Researcher: The surface this nanobody covers is a patch of strands and loops on a DUF427 domain-containing protein from Hyphomicrobiales.

The target is: MPHKEHPISFSVNSGLVTVRLGDLLLARSSRAVIVSEAGRPDVIYIPRHNVRMAHMQRSDKITTCPHKGAASYYSLMRDKTFVPDIAWSYENPYPAISRIAHCLSFDPKKVEIEMSDLPSGDADSEALKPGP

The starting binder is: QVQLVESGGGLVQAGGSLRLSCAASGRTGTILQMGWFRQAPGKERESVAAIYWPSGATHYADSVKGRFTISRDNSKNTVYLQMNSLKPEDTAVYYCAAANRLGPFTEATVKYWGQGTQVTVSS

Co-folded model of the target and the binder:
Amino acid sequence: MPHKEHPISFSVNSGLVTVRLGDLLLARSSRAVIVSEAGRPDVIYIPRHNVRMAHMQRSDKITTCPHKGAASYYSLMRDKTFVPDIAWSYENPYPAISRIAHCLSFDPKKVEIEMSDLPSGDADSEALKPGP
Amino acid sequence: QVQLVESGGGLVQAGGSLRLSCAASGRTGTILQMGWFRQAPGKERESVAAIYWPSGATHYADSVKGRFTISRDNSKNTVYLQMNSLKPEDTAVYYCAAANRLGPFTEATVKYWGQGTQVTVSS
Repeated sequence: MPHKEHPISFSVNSGLVTVRLGDLLLARSSRAVIVSEAGRPDVIYIPRHNVRMAHMQRSDKITTCPHKGAASYYSLMRDKTFVPDIAWSYENPYPAISRIAHCLSFDPKKVEIEMSDLPSGDADSEALKPGP
Repeated sequence: QVQLVESGGGLVQAGGSLRLSCAASGRTGTILQMGWFRQAPGKERESVAAIYWPSGATHYADSVKGRFTISRDNSKNTVYLQMNSLKPEDTAVYYCAAANRLGPFTEATVKYWGQGTQVTVSS
């Protein structure tokens, strides 16, 4: 097969994604995006407004992906709990991945990332954000 | 709910091959990983191979790398385990498994289990 120009694809989220650290809910979204790259585990990106950003502190860590651009990292900072580099975001992604520009993804080795069926009355995490 | 049905187990001589199949049915839309575990007599159940559902990325236990291949057929919601160069140590009940979580594919993260299929490798 000839080389493909774009090894990254996006899947429509058909369920509710939750991110937890123990009892702490860090994110809840029905609008998450699954990003698939050949040879790599699937990655779930969650809109920033569905993430509890008040617990997050931007870290000094930056990594570069040849296909996505530069990723900024966030650490959990809450009371006496510090978890370094628990999440990342491509804040200025290359145009091909602009769909995740306002999203965060979490490290599945540090948190529980779970997909479940959508609840019947509420498809989104409005409880995680102030009202309009 | 999700149901997993295994097939393809049996008796084979060492050095031979078998292909296991696992058909998934029911509400499969939340599945993020599928794969295989095995349990030999008197041993704990261990992960053998797993595949991420949308991306198709795979991982294997060290003991089976190069000999076993996991694959999928999205049109049938089916996962396969091709087992080549079988050894008596591969004798076990093989279980299909599915998870609605990302990250490590372990007994603790699996949500759905099949009934298991016996694989016996004679010397």

Modeller: Numbering runs sequentially along each chain, without an antibody scheme. Every structure and outcome here is computed, not measured. The binder's CDR2 covers the target's S36 and R40 to D42, while CDR1 and CDR3 lie along the target's I113 to D117.

Researcher: Does the first trial, Y52W with N100G, make the binder stick better?

Modeller: No, predicted binding is far worse. The binder's Y52 in CDR2 rests against the target's P41 and D42, and its N100 in CDR3 hydrogen-bonds to the target's E114 and M115. With a bulkier ring and a flexible glycine, no reliable pose emerges, and either mutation could be responsible.

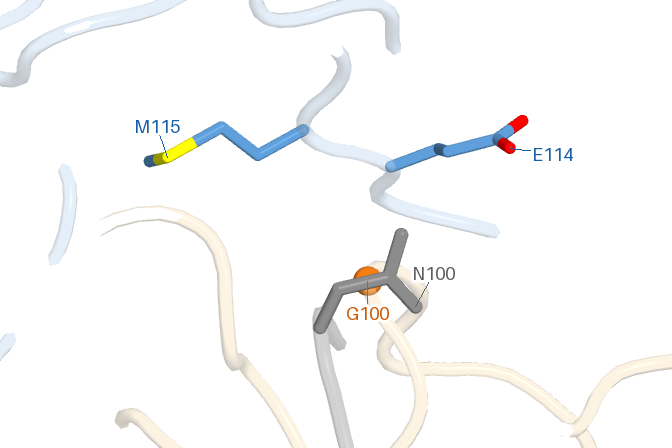
N100G beside the target's E114 and M115, with old side chains gray, new ones orange and target residues blue. In every panel, a dashed line is a polar contact in that particular model; the text follows the consensus of the predictions, so the two can differ.

Researcher: Describe how R27N with L32F binds compared with the current lead, still the starting design.

Modeller: Much more weakly, in the prediction. In CDR1, R27 forms a salt bridge with the target's D117, and L32 leans on the target's M115. Asparagine removes the charge and phenylalanine adds bulk, but the pose becomes too uncertain to trace new contacts.

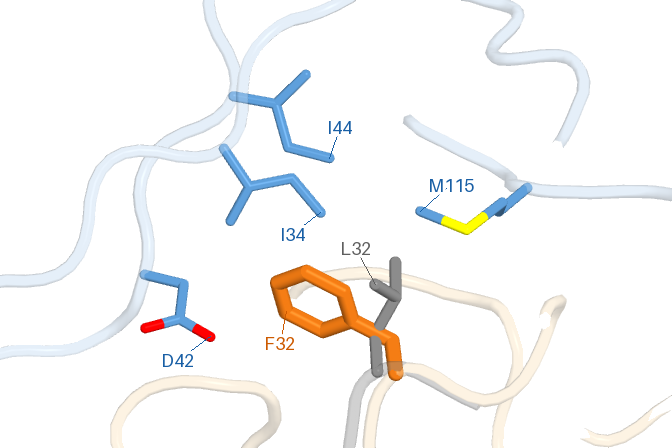
L32F near the target's I34, D42, I44 and M115.

Researcher: If we swap in A57Q and P104T, does the binder hold on differently?

Modeller: Yes, it is expected to lose much of its hold. In CDR2, A57 sits against the target's R40, whereas glutamine only grazes P41. In CDR3, threonine loses proline's faint contact with the target's P108. The binder's S55 also loses its bond to the target's R40 backbone, and N100 its packing on E114, suggesting a wider shift.

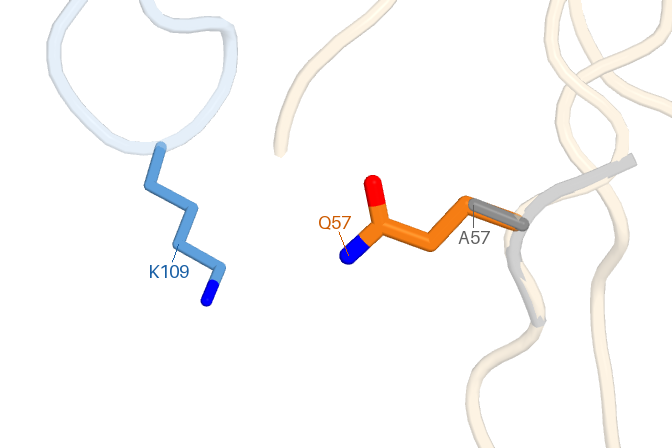
A57Q near the target's K109, with the old binder laid onto the new pose.

Researcher: Does L32W with S55A bring about stronger binding?

Modeller: No, modelled binding weakens sharply. The binder's S55 in CDR2 hydrogen-bonds to the target's D42 and R40 backbone. Alanine lacks its hydroxyl, and tryptophan may crowd L32's place beside the target's M115, though there is no dependable pose to check.

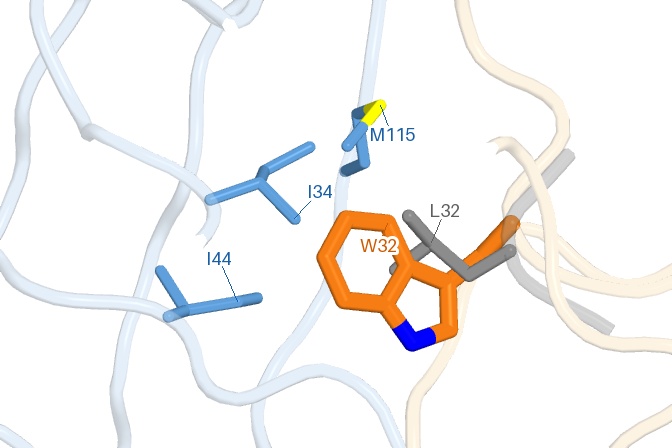
L32W near the target's I34, I44 and M115.

Researcher: Is the interaction likely to be reinforced by M34V?

Modeller: Yes, likely reinforced, and this becomes the current lead. Neither residue at this CDR1 position keeps steady contact with the target, so contacts don't explain it. The shorter, branched valine might help support the loop.

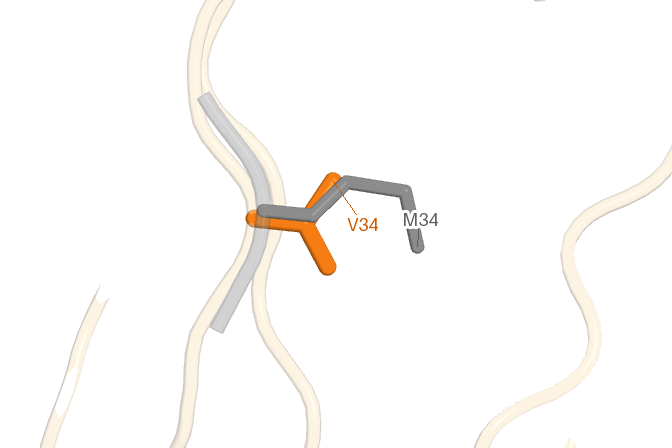
M34V, with no target residue close enough to draw.

Researcher: What's the likely effect of G29I with R101L?

Modeller: Likely a large loss in binding. In CDR3, leucine still lies against the target's E114 but cannot form arginine's salt bridge. In CDR1, glycine skims the target's M115, and isoleucine adds only a brush with S14. The lost charge is a plausible cause, though it isn't isolated.

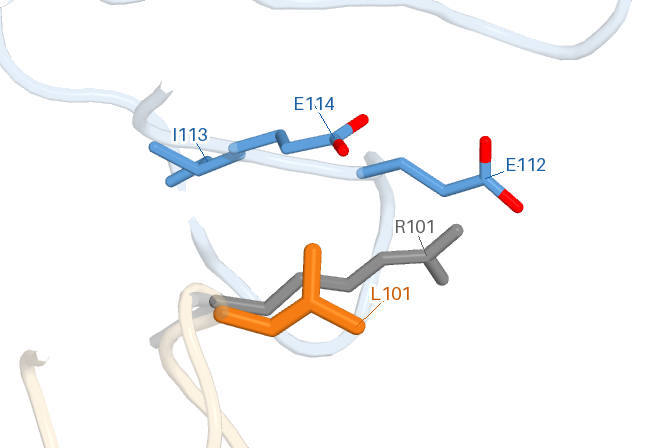
R101L beside the target's E112, I113 and E114.

Researcher: Does W53G with P54F make the binder stick better?

Modeller: Yes, it improves predicted binding, and both CDR2 mutations join M34V in the current lead. Tryptophan hardly reaches the target's D42, whereas glycine makes a backbone hydrogen bond to it. Phenylalanine keeps proline's contacts with the target's I34 and D42, adds S11, and also bonds to D42 through its backbone. Replacing proline frees a backbone NH, which could suit that carboxylate, but the gain belongs to the pair.

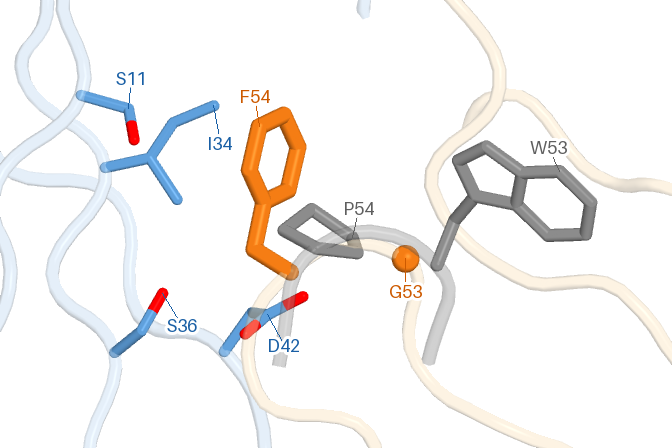
W53G and P54F beside the target's S11, I34, S36 and D42.

Researcher: How does G56N compare with the current lead?

Modeller: It is predicted to bind about equally, so the glycine stays. Neither residue at this CDR2 position has lasting contact with the target.

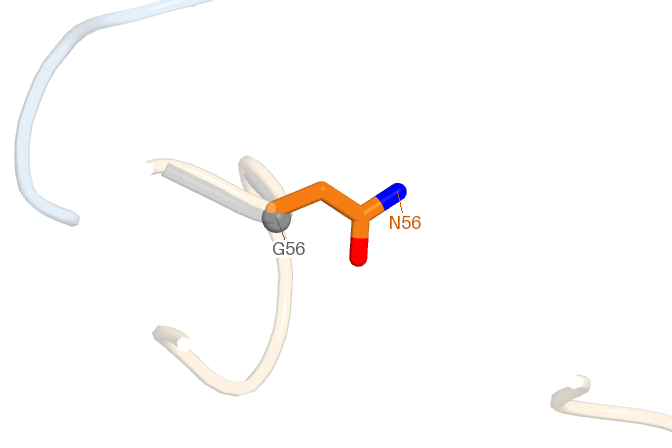
G56N, with no target residue near enough to show.

Researcher: With S55G, does the binder hold on any differently?

Modeller: Yes, its modelled hold loosens. Serine's packing on the target's S36, side-chain bond to D42 and bond to R40 vanish, leaving glycine with backbone bonds to G39 and D42. The binder's G53 also loses its bond to D42. New contacts, including binder L32 with target I44, don't compensate, suggesting that the hydroxyl organizes this loop.

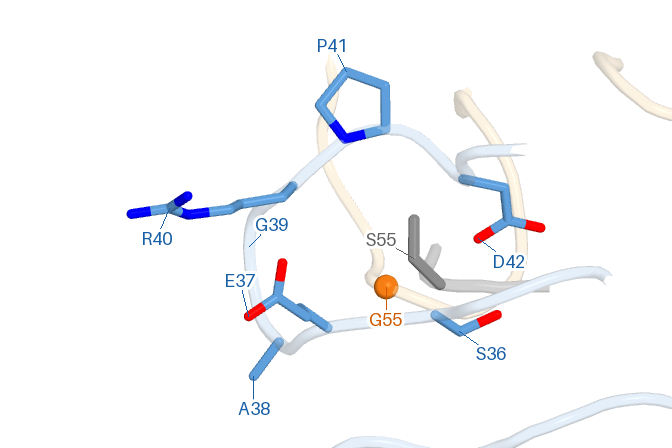
S55G beside the target's S36 through D42.

Researcher: Does F54L with G103A bring about stronger binding?

Modeller: No, computed binding weakens greatly. Leucine keeps the target's I34 and the backbone bond to D42, but loses the ring's packing on S11 and D42, and the binder's G53 bond goes too. In CDR3, alanine loses glycine's light touch on the target's P108. Either mutation may contribute.

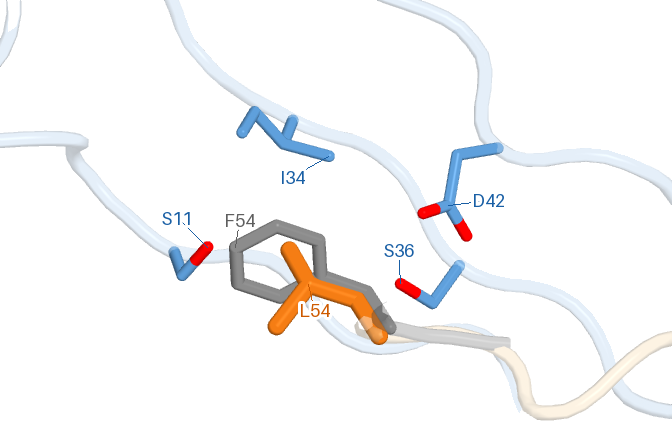
F54L near the target's S11, I34, S36 and D42.

Researcher: Is N100K likely to reinforce the interaction?

Modeller: No, it is likely left as is, and N100 stays. Lysine gives up asparagine's side-chain hydrogen bonds, and the binder's T30 slips off the target's D117. However, lysine packs against the target's M115 and keeps the backbone pairing with it, which may matter more.

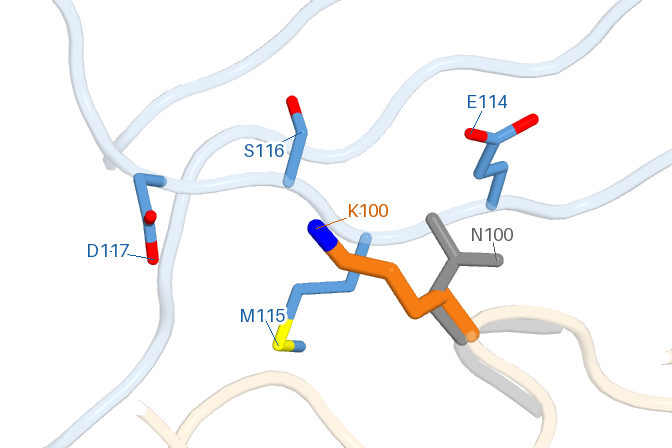
N100K beside the target's E114 through D117.

Researcher: What's the likely effect of F54P with A57S?

Modeller: Likely a large drop in binding. Proline retains only the target's I34 and has no NH to offer D42. Serine trades alanine's packing on the target's G39 and R40 for a bond to the R40 backbone. The binder's S55 loses its own bond there, and Y52 and G53 lose contacts with D42, so CDR2 seems unsettled.

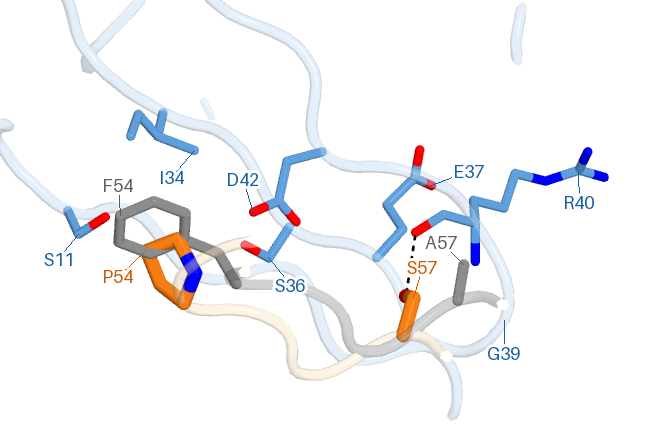
F54P and A57S near the target's S11, I34, R40 and D42.

Researcher: Does T30I make the binder stick better?

Modeller: No, predicted binding stays roughly where it was, and T30 is kept. Both residues lie against the target's M115, S116 and D117, so this CDR1 position seems not to need a hydroxyl.

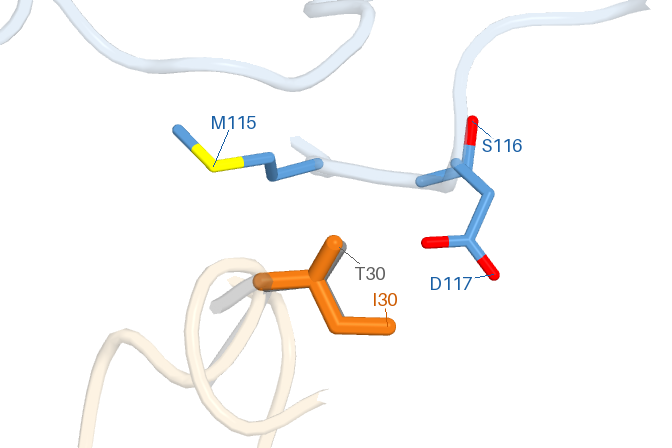
T30I beside the target's M115, S116 and D117.

Researcher: Describe how F54H binds relative to the current lead.

Modeller: Much the same in the prediction, so F54 remains. Histidine loses the target's S11 but keeps the packing on I34 and D42, and the backbone bond. A smaller, more polar ring apparently suffices.

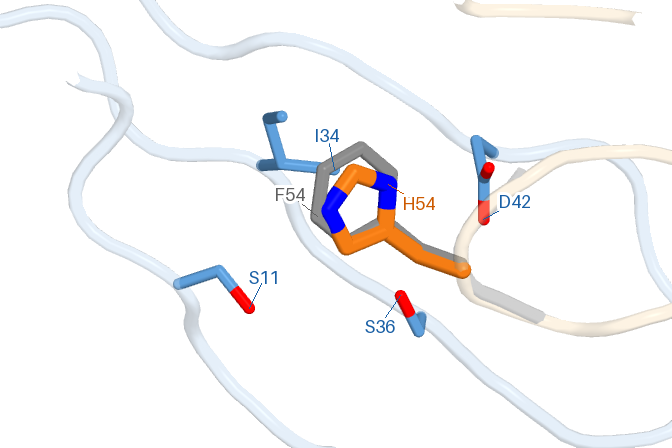
F54H near the target's S11, I34, S36 and D42.

Researcher: Do L32N and N100H change the binder's hold?

Modeller: Yes, its predicted hold is far weaker, with no trustworthy pose. Both original residues contact the target's M115. Since position 100 tolerates lysine, a polar replacement for the hydrophobic L32 is suspect, but histidine could also fit badly.

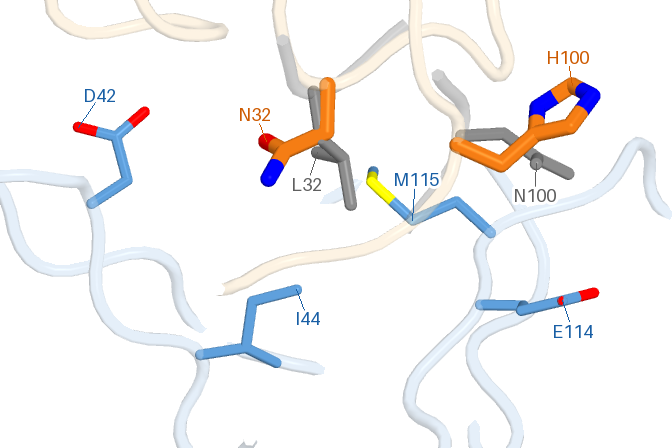
L32N and N100H near the target's D42, I44, E114 and M115.

Researcher: Does G29S with L32F bring about stronger binding?

Modeller: No, binding is expected to weaken. Serine only brushes the target's S14 and M115, while phenylalanine keeps M115 and adds I44. Yet the binder's G53 loses its bond to the target's D42, and N100 its side-chain bonds to E114 and M115. The larger ring may nudge neighbouring loops, though serine could contribute.

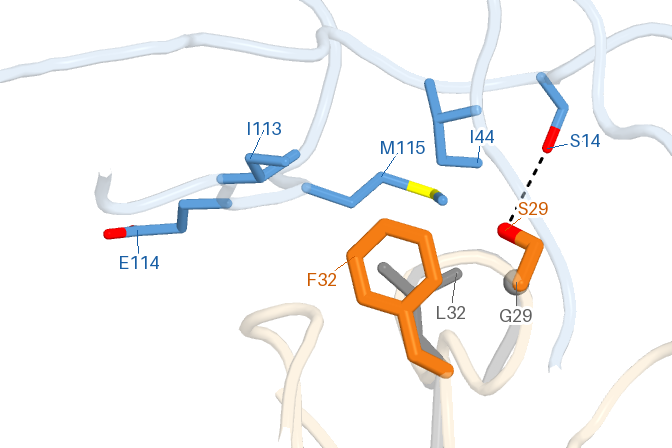
G29S and L32F near the target's S14, I44 and I113 through M115.

Researcher: Is the interaction likely to be reinforced by A99S with T109S?

Modeller: Yes, likely reinforced, and both enter the current lead. Neither CDR3 position steadily touches the target before or after, so any effect is presumably indirect, perhaps through loop shape.

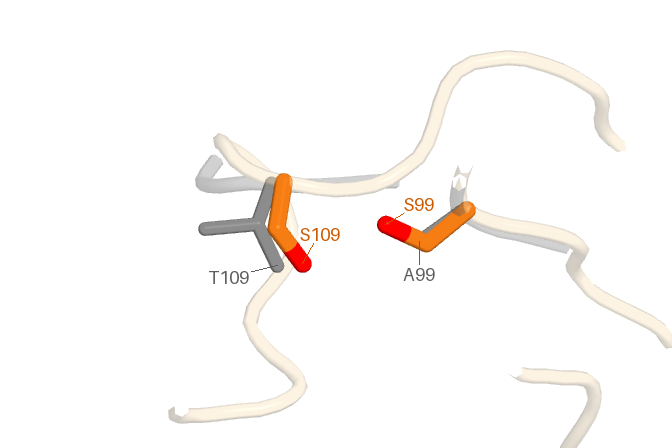
A99S and T109S, with no target residue close enough to draw.

Researcher: What's the likely effect of Y52L with F54L?

Modeller: Likely a large loss in binding. The binder's L52 keeps the target's P41 and swaps packing on D42 for a backbone bond. L54 keeps its backbone bond but loses the packing on S11, I34 and D42. The binder's A57 gains P41, while G53 loses its bond to D42. Leucines may cover this surface less well than flat rings.

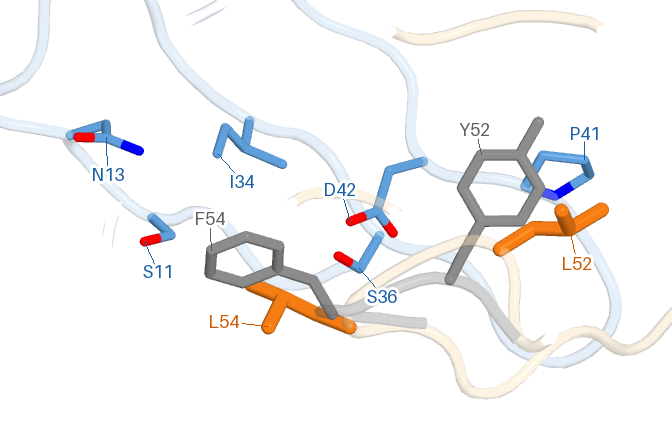
Y52L and F54L near the target's S11, I34, P41 and D42.

Researcher: Which design comes out best overall?

Modeller: The one carrying M34V, W53G, P54F, A99S and T109S, which has a confidently modelled interface and far better predicted binding than the start.

Its sequence is: QVQLVESGGGLVQAGGSLRLSCAASGRTGTILQVGWFRQAPGKERESVAAIYGFSGATHYADSVKGRFTISRDNSKNTVYLQMNSLKPEDTAVYYCAASNRLGPFTEASVKYWGQGTQVTVSS

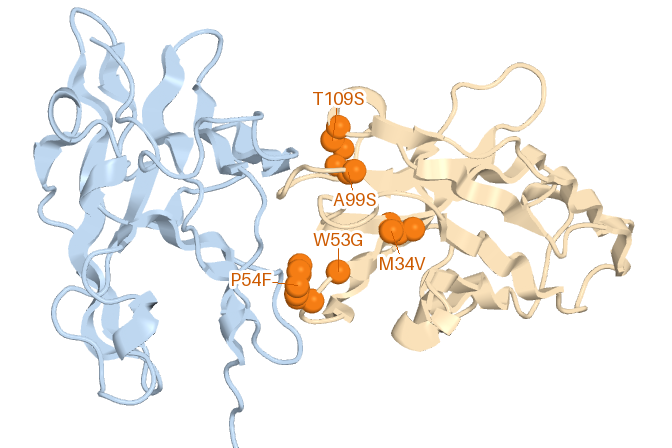
The final complex, with the target pale blue, the binder pale orange and changed side chains as orange spheres.

Researcher: So what does this target want from a binder?

Modeller: The predictions favor a CDR2 that surrounds the target's D42 with hydrogen bonds, from the backbone of G53, F54 and S55 and from the S55 hydroxyl. They favor aromatic rings at binder positions 52 and 54, over the target's P41 and I34 respectively, and a small alanine at 57 against R40.

In CDR3, they favor backbone pairing of binder N100 and L102 with target M115 and I113, with the hydrophobic L102 against V43, I44 and I113. The positive R101 pairs with the target's E112 and E114. In CDR1, R27 meets the target's D117, and a medium-sized hydrophobic L32 suits M115. Binder positions 30, 56 and 100 allow some variation, while V34, S99 and S109 are worth keeping despite lacking steady contacts.

The predictions argue against removing the S55 hydroxyl. More tentatively, since these mutations come in pairs, they discourage bulky or polar residues at 32, losing either arginine, and replacing the CDR2 rings with non-aromatic side chains.